# Replacements in a minibinder against a DUF4177 domain-containing protein

The binder covers a largely hydrophobic surface of a DUF4177 domain-containing protein from Bacteroidota, made of one face of a helix and the strands beside it.

Target sequence: MKEICIPISNLGDDEIADVIVTIGGKKMSYSFRVESFPWSINSEQSSTESDTLHATLEQITQLRDSLAHYDKGWELIQIFTPRAGATHIQVLYRKKNGH

Starting binder, 80 residues: QDYEFVKRVSLPIGGIIYYLYLYRPKNGKADNNESIDILISLLRKAVKEGNAESFKELLDLFFEFLGNDLKIEVEEEPLQ

Computed backbone of the complex, before any changes:
């Protein structure tokens, strides 16, 4: 398999990237978007290790619920692991358009 | 056979060794809701036992599973 990579430097929360691929006269159309879900780890400063584990578990549970309730018309492609101090976790979704 | 074996992970939590067998569907996309529920259940056990090392490994698997079409099967063995 060969890949073509096109960097997109700034895809905002409400922006959709539309991609049309034509190979041998056959046309395929896809849409991509990045969704941001709340992800707040205020671990290190105020709590024991046990409290940190519980807080992280709560964040995971909330994330799982958010992903489960997301529009089923979109396919989850990738979750970007949040950086330290991140307030959101970003998720790449793809939608195949048309027939 | 619609699944391909990926790897096995072993996690000691609370006097039990959990063996997680990871599979990838050969065709299409797998419904991974059951596998995610298994991971969350094990994460909860690790929190209850205060097992930060197994928790971190499970968390890494959780993110790997959410970004991929993987399935888990679990076997348990008591620690000696």
């Amino acid at each position: 398999m060969k890949e073509i990579c096109i960097p997109i430097s700034n895809l905002g929360d409400d922006e959709i990237a539309d991609v049309i691929v034509t190979i041998g006269g056959k046309k395929m159309s896809y849409s991509f978007r990045v969704e941001s879900f709340p992800w707040s780890i205020n671990s290190e400063q105020s709590s024991t290790e046990s409290d940190t584990l519980h807080a992280t578990l709560e964040q995971i549970t909330q994330l799982r619920d958010s992903l489960a309730h997301y529009d089923k018309g979109w396919e989850l492609i990738q979750i970007f692991t949040p950086r330290a101090g991140a307030t959101h976790i970003q998720v790449l979704y793809r939608k195949k358009n048309g027939h | 056979q619609d699944y391909e074996f990926v790897k096995r992970v072993s996690l000691p939590i609370g006097g039990i060794i959990y063996y997680l067998y990871l599979y990838r569907p050969k065709n299409g996309k797998a419904d991974n809701n059951e596998s995610i529920d298994i991971l969350i259940s094990l994460l909860r056990k690790a929190v209850k036992e205060g097992n930060a090392e197994s928790f971190k490994e499970l968390l890494d698997l959780f993110f790997e599973f959410l970004g991929n079409d993987l399935k888990i099967e679990v076997e348990e063995e008591p620690l000696q």

The target helix presents L53, L57, I60 and the positively charged R64, while a neighbouring strand carries E75 through I79. The binder's first helix lies along the target helix, and its second reaches across to the strands. All structures and outcomes described here are computed, and none has been tested experimentally. Each mutant is built from and compared with the current lead, initially the starting binder.

## G67N

Binder G67, in the second helix, only grazes target I77 and I79. Carrying G67N, the binder forms a stronger predicted interaction than the starting design does. The asparagine rests against I79 and hydrogen-bonds to its backbone, which probably fastens the helix to the strand. This mutant becomes the current lead.

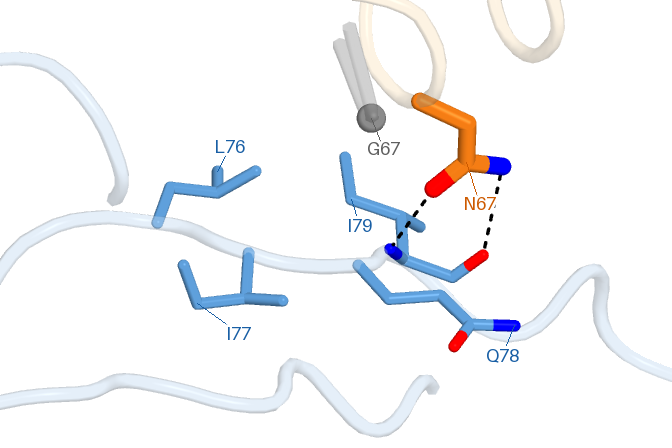
G67N beside target L76, I77, Q78 and I79, with the old residue gray, the new side chain orange and the target residues blue. Throughout, dashed lines are the polar contacts of just the one model drawn; the text goes by what most predictions agree on, which may be fewer bonds.

## V47F+F55L

Binder V47, in the first helix, touches target L53, H54 and L57, and binder F55, in the second, touches L53, T56 and L57. Under V47F+F55L, predicted affinity falls steeply. The mutant cannot be placed reliably on the target, so no contacts are available to explain the loss or divide it between the replacements. The lead is unchanged.

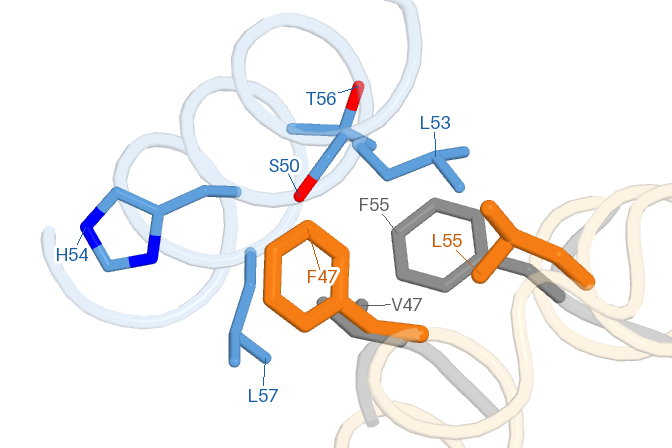
V47F+F55L with target S50, L53, H54, T56 and L57.

## D69N

Binder D69 lies in a loop and makes no lasting contact with the target. With D69N, predicted binding stays about level. The asparagine is equally unengaged, and a new hydrogen bond from binder K29 to the backbone of target L76 brings no evident benefit. This mutant is set aside.

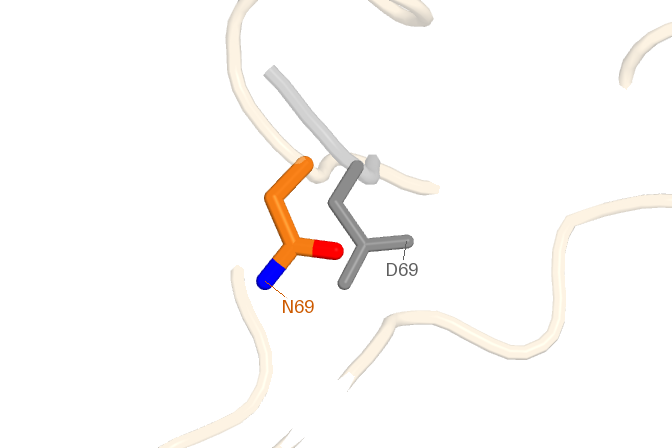
D69N, with no target residue near enough to draw.

## N67M

Binder N67 touches target I79 and hydrogen-bonds to its backbone. Carrying N67M, the binder has a far weaker modelled interaction than the current lead. No dependable bound arrangement emerges. Methionine is longer and lacks the amide, so it probably cannot reproduce the link to the strand. Asparagine stays.

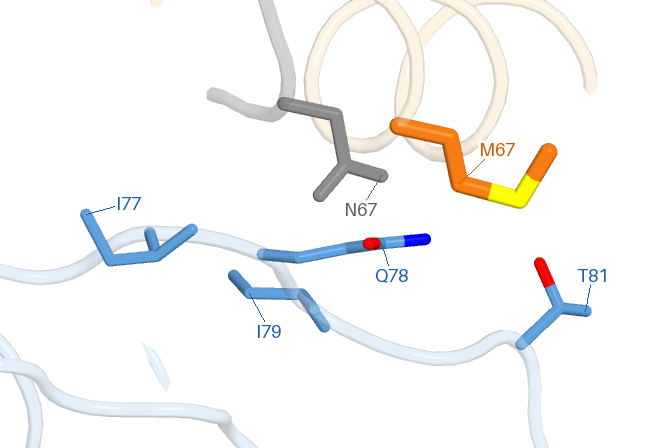
N67M with target I77, Q78, I79 and T81.

## N33D+I36A

In the binder's first helix, N33 has no persistent partner and I36 leans on target R64. Under N33D+I36A, computed affinity moves upward. D33 hydrogen-bonds through its own backbone to R64, and A36 still touches that arginine. A smaller side chain and a nearby negative charge may both suit R64, but their contributions are not separated. Both replacements enter the lead.

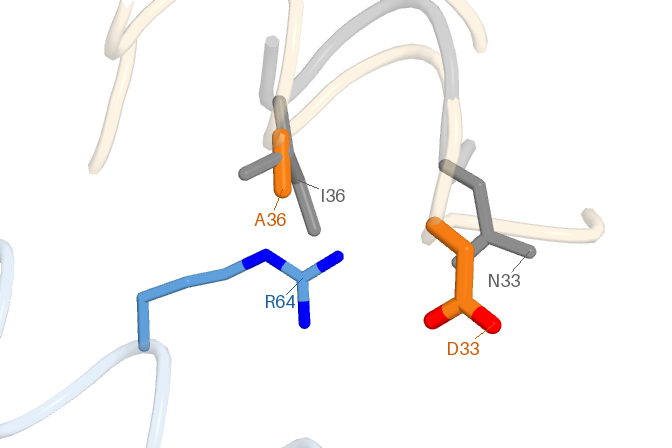
N33D+I36A with target R64.

## D33W

Binder D33 meets target R64 through a backbone hydrogen bond. With D33W, expected binding is essentially unchanged. Tryptophan lies against target R64, L67 and A68, and this added packing may simply offset the loss of the hydrogen bond and the charge. The lead keeps D33.

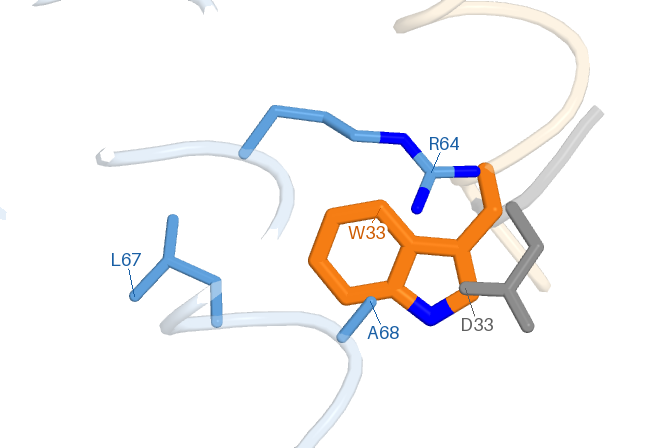
D33W with target R64, L67 and A68.

## L59K+D69N

Binder L59, in the second helix, contacts target T56 and I60, while binder D69 remains without a steady partner. Carrying L59K+D69N, the binder is predicted to hold the target more strongly than the current lead does. K59 still touches I60, presumably through its hydrocarbon stem, and N69 stays free. Binder L43 gains contact with I60, and binder F63 trades I60 for target L63.

D69N alone was neutral in an earlier lead, which suggests that the gain involves L59K and the repacking around it, although L59K is not tested alone. Both are carried forward.

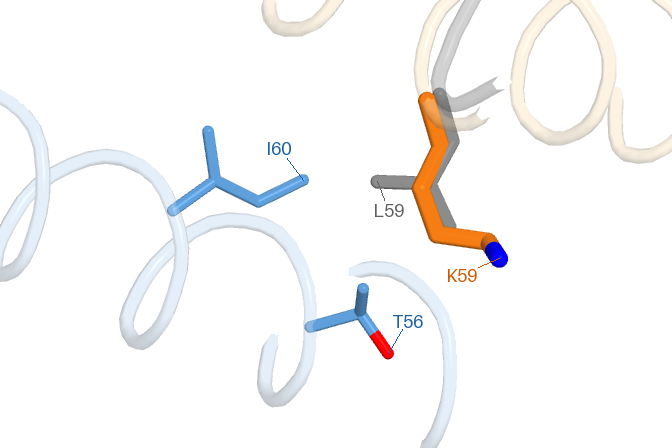
L59K with target T56 and I60.

## A52L

Binder A52, in the second helix, sits against target E49 and L53. Under A52L, modelled affinity hardly moves. Leucine touches the same residues, so the site seems to have room for bulk without rewarding it. Alanine is retained.

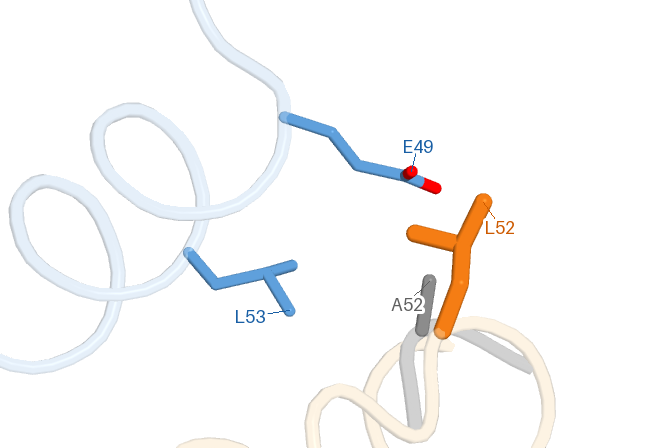
A52L with target E49 and L53.

## K29R+D33E

Binder K29, in a loop, touches target E75, and the backbone of binder D33 bonds to target R64. With K29R+D33E, predicted binding stays about the same. Both contacts survive, and E33 adds a salt bridge to target K72. Binder F62 and L66 also pick up target R64 and L76, respectively. The extra contacts bring no clear gain, perhaps in part because water competes for surface charges. Neither replacement is kept.

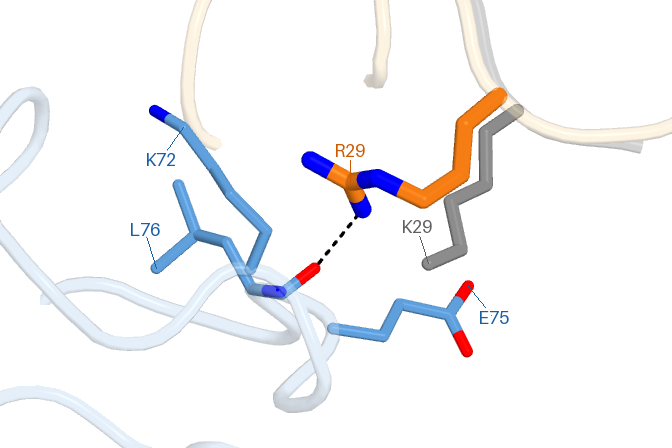
K29R with target K72, E75 and L76.

## A36W+F63I

Binder A36 touches target R64, while binder F63, in the second helix, nestles among target W39, L63, I79 and I89. Carrying A36W+F63I, the binder forms a far weaker computed interaction than the current lead. W36 still meets R64, but I63 has no stable contact. Binder I40, A52 and K59 lose target R64, L53 and I60, respectively, although binder F62 gains L63. Vacating the hydrophobic pocket is a plausible cause, but the bulky tryptophan may contribute. The pair is dropped.

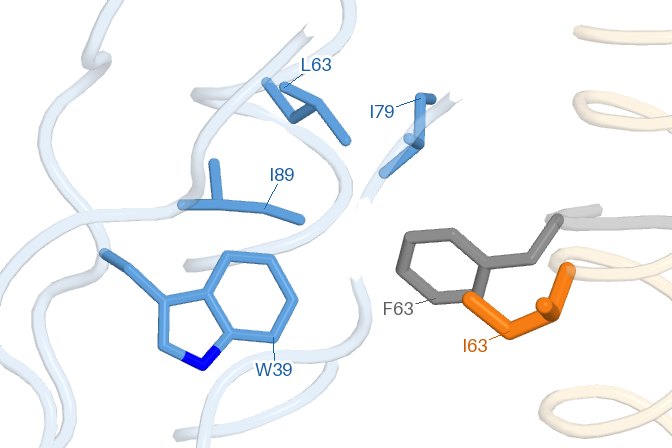
F63I with target W39, L63, I79 and I89.

## F55D+F63M

Binder F55 covers target L53, T56 and L57, and binder F63 occupies the pocket beside target W39. Under F55D+F63M, predicted affinity moves downward. D55 keeps L53 and T56 and hydrogen-bonds to the latter, but gives up L57. M63 keeps W39, L63 and I79 but misses I89. Elsewhere, binder A52 loses L53, binder K59 shifts from I60 to T56, and binder L43 gains L57. Poorer hydrophobic coverage at either replaced position could explain the decline. Both phenylalanines stay.

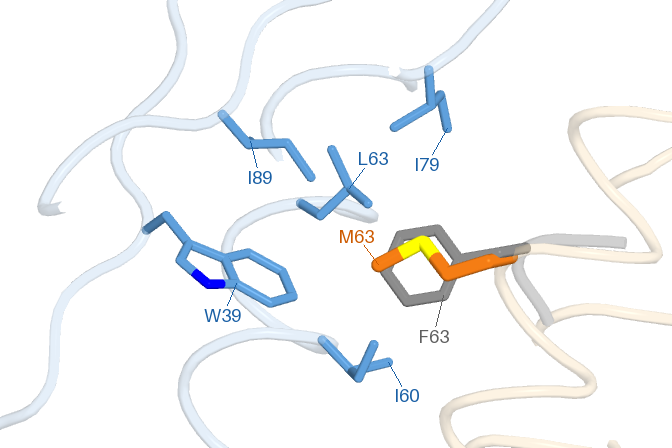
F63M with target W39, I60, L63, I79 and I89.

## F55L

Binder F55, which rests on target L53, T56 and L57, is now replaced alone. With F55L, computed binding drops sharply, and no trustworthy placement on the target is found. This replacement could therefore account for the V47F+F55L result, leaving the effect of V47F unknown. Hydrophobicity alone seems insufficient here, and the ring's shape may matter. The contacts do not explain why the mutant containing F55D suffers less. The lead stands.

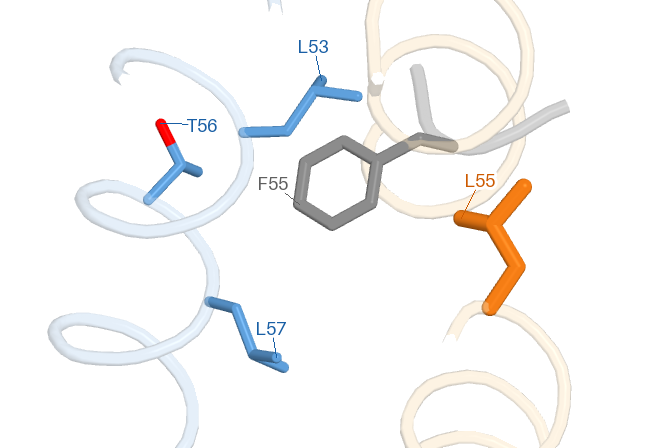
F55L laid onto the earlier design's pose, with target L53, T56 and L57.

## I40K

Binder I40, in the first helix, lies against target I60 and R64. Carrying I40K, the binder has a weaker predicted interaction than the current lead. Lysine loses that packing and brings a positive charge close to R64, so repulsion probably compounds the loss. Isoleucine is retained.

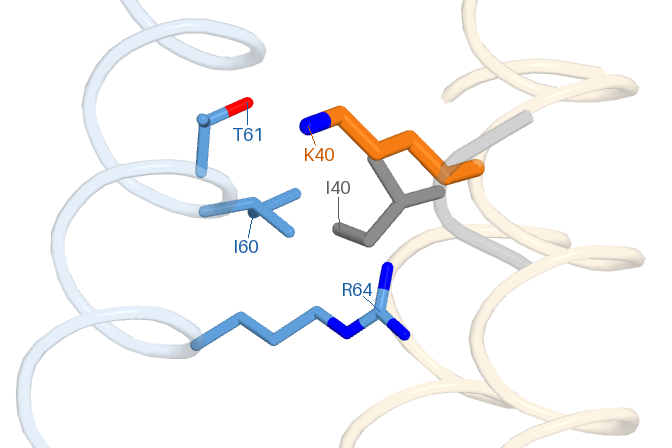
I40K with target I60, T61 and R64.

## N67Y

In the current lead, binder N67 touches target Q78 and I79 and bonds to the I79 backbone. Under N67Y, modelled affinity falls a long way, and the binder's position becomes uncertain. As with methionine, the likely difficulty is a larger side chain that cannot stand in for a compact amide beside the strand. N67 remains.

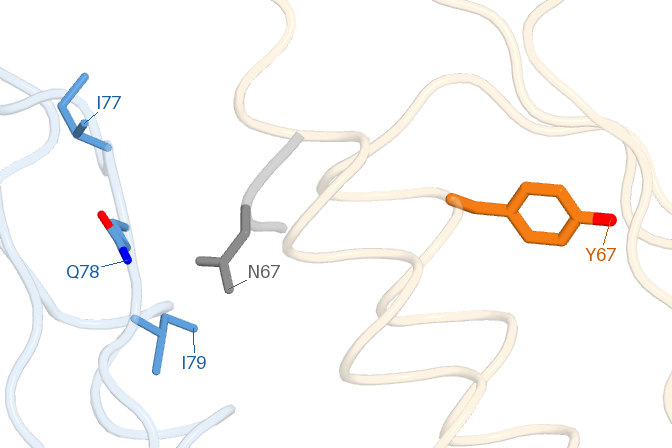
N67Y laid onto the earlier design's pose, with target I77, Q78 and I79.

## D37E

Binder D37, in the first helix, forms a salt bridge with target R64. With D37E, expected binding holds roughly steady. Glutamate preserves the bridge, and binder D33 forms one with R64 as well. Either length of acidic side chain appears to serve. The lead keeps D37.

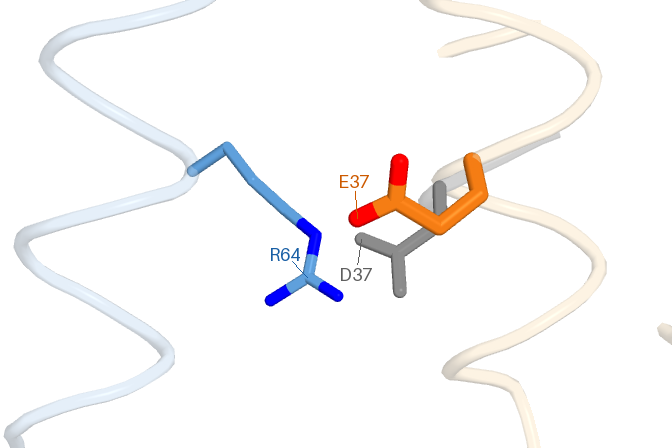
D37E with target R64.

## K29S+V74F

Binder K29 touches target E75, whereas V74, in the binder's third strand, has no regular contact with the target. Carrying K29S+V74F, the binder about matches the current lead in predicted binding. S29 hydrogen-bonds to E75, F74 stays unengaged, and binder D33 gains a salt bridge to target R64. One peripheral contact seems to substitute for another. Neither replacement is adopted.

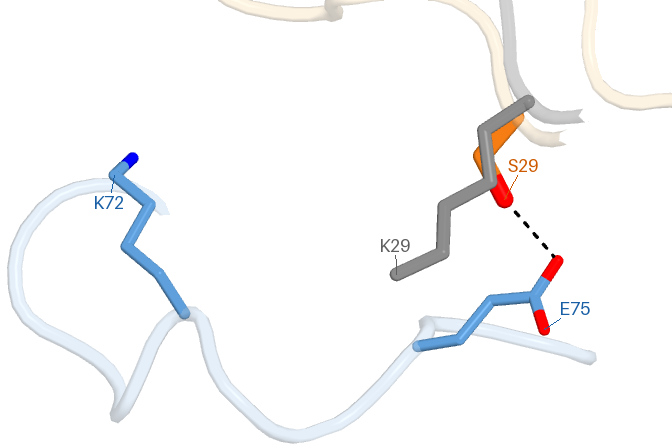
K29S with target K72 and E75.

## N33D+I36A+L59K+G67N+D69N

The best design of the series combines these five replacements. Its predicted binding is far better than that of the starting binder, and its interface is modelled with confidence.

Final sequence: QDYEFVKRVSLPIGGIIYYLYLYRPKNGKADNDESADILISLLRKAVKEGNAESFKELKDLFFEFLNNNLKIEVEEEPLQ

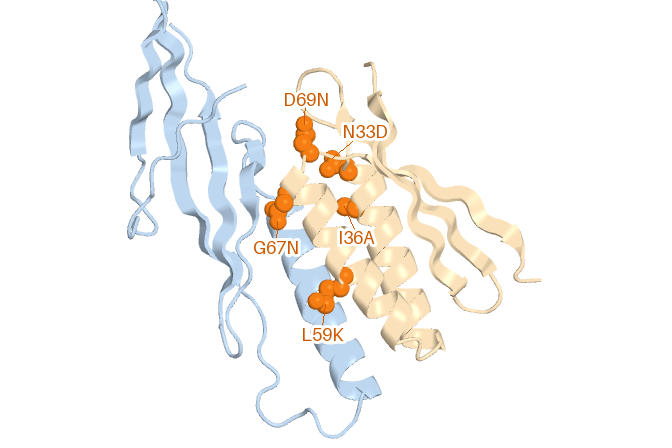
The whole final complex, with the target pale blue, the binder pale orange and the side chains that differ from the start as orange spheres.

## What this target wants from a binder

The predictions favor a hydrophobic core with a polar anchor at the strand. Phenylalanine is preferred at binder position 55, over target L53, T56 and L57. It is probably also preferred at 63, among target W39, L63, I79 and I89, although that evidence comes only from paired replacements. Binder L43, V47, F62 and L66 complete the nonpolar face. At binder position 67, asparagine supplies the hydrogen bond to the backbone of target I79.

Around target R64, the favored binder has a hydrophobic side chain at 40, an acid of either length at 37, and the pair D33 and A36. Lysine at 59 is favored in company with N69. Binder positions 29, 33 and 52 tolerate the alternatives tried, and added contacts there need not raise predicted affinity.

The predictions argue against methionine or tyrosine at binder position 67, leucine at 55 and a positive charge at 40, and they suggest caution in removing the aromatic ring at 63.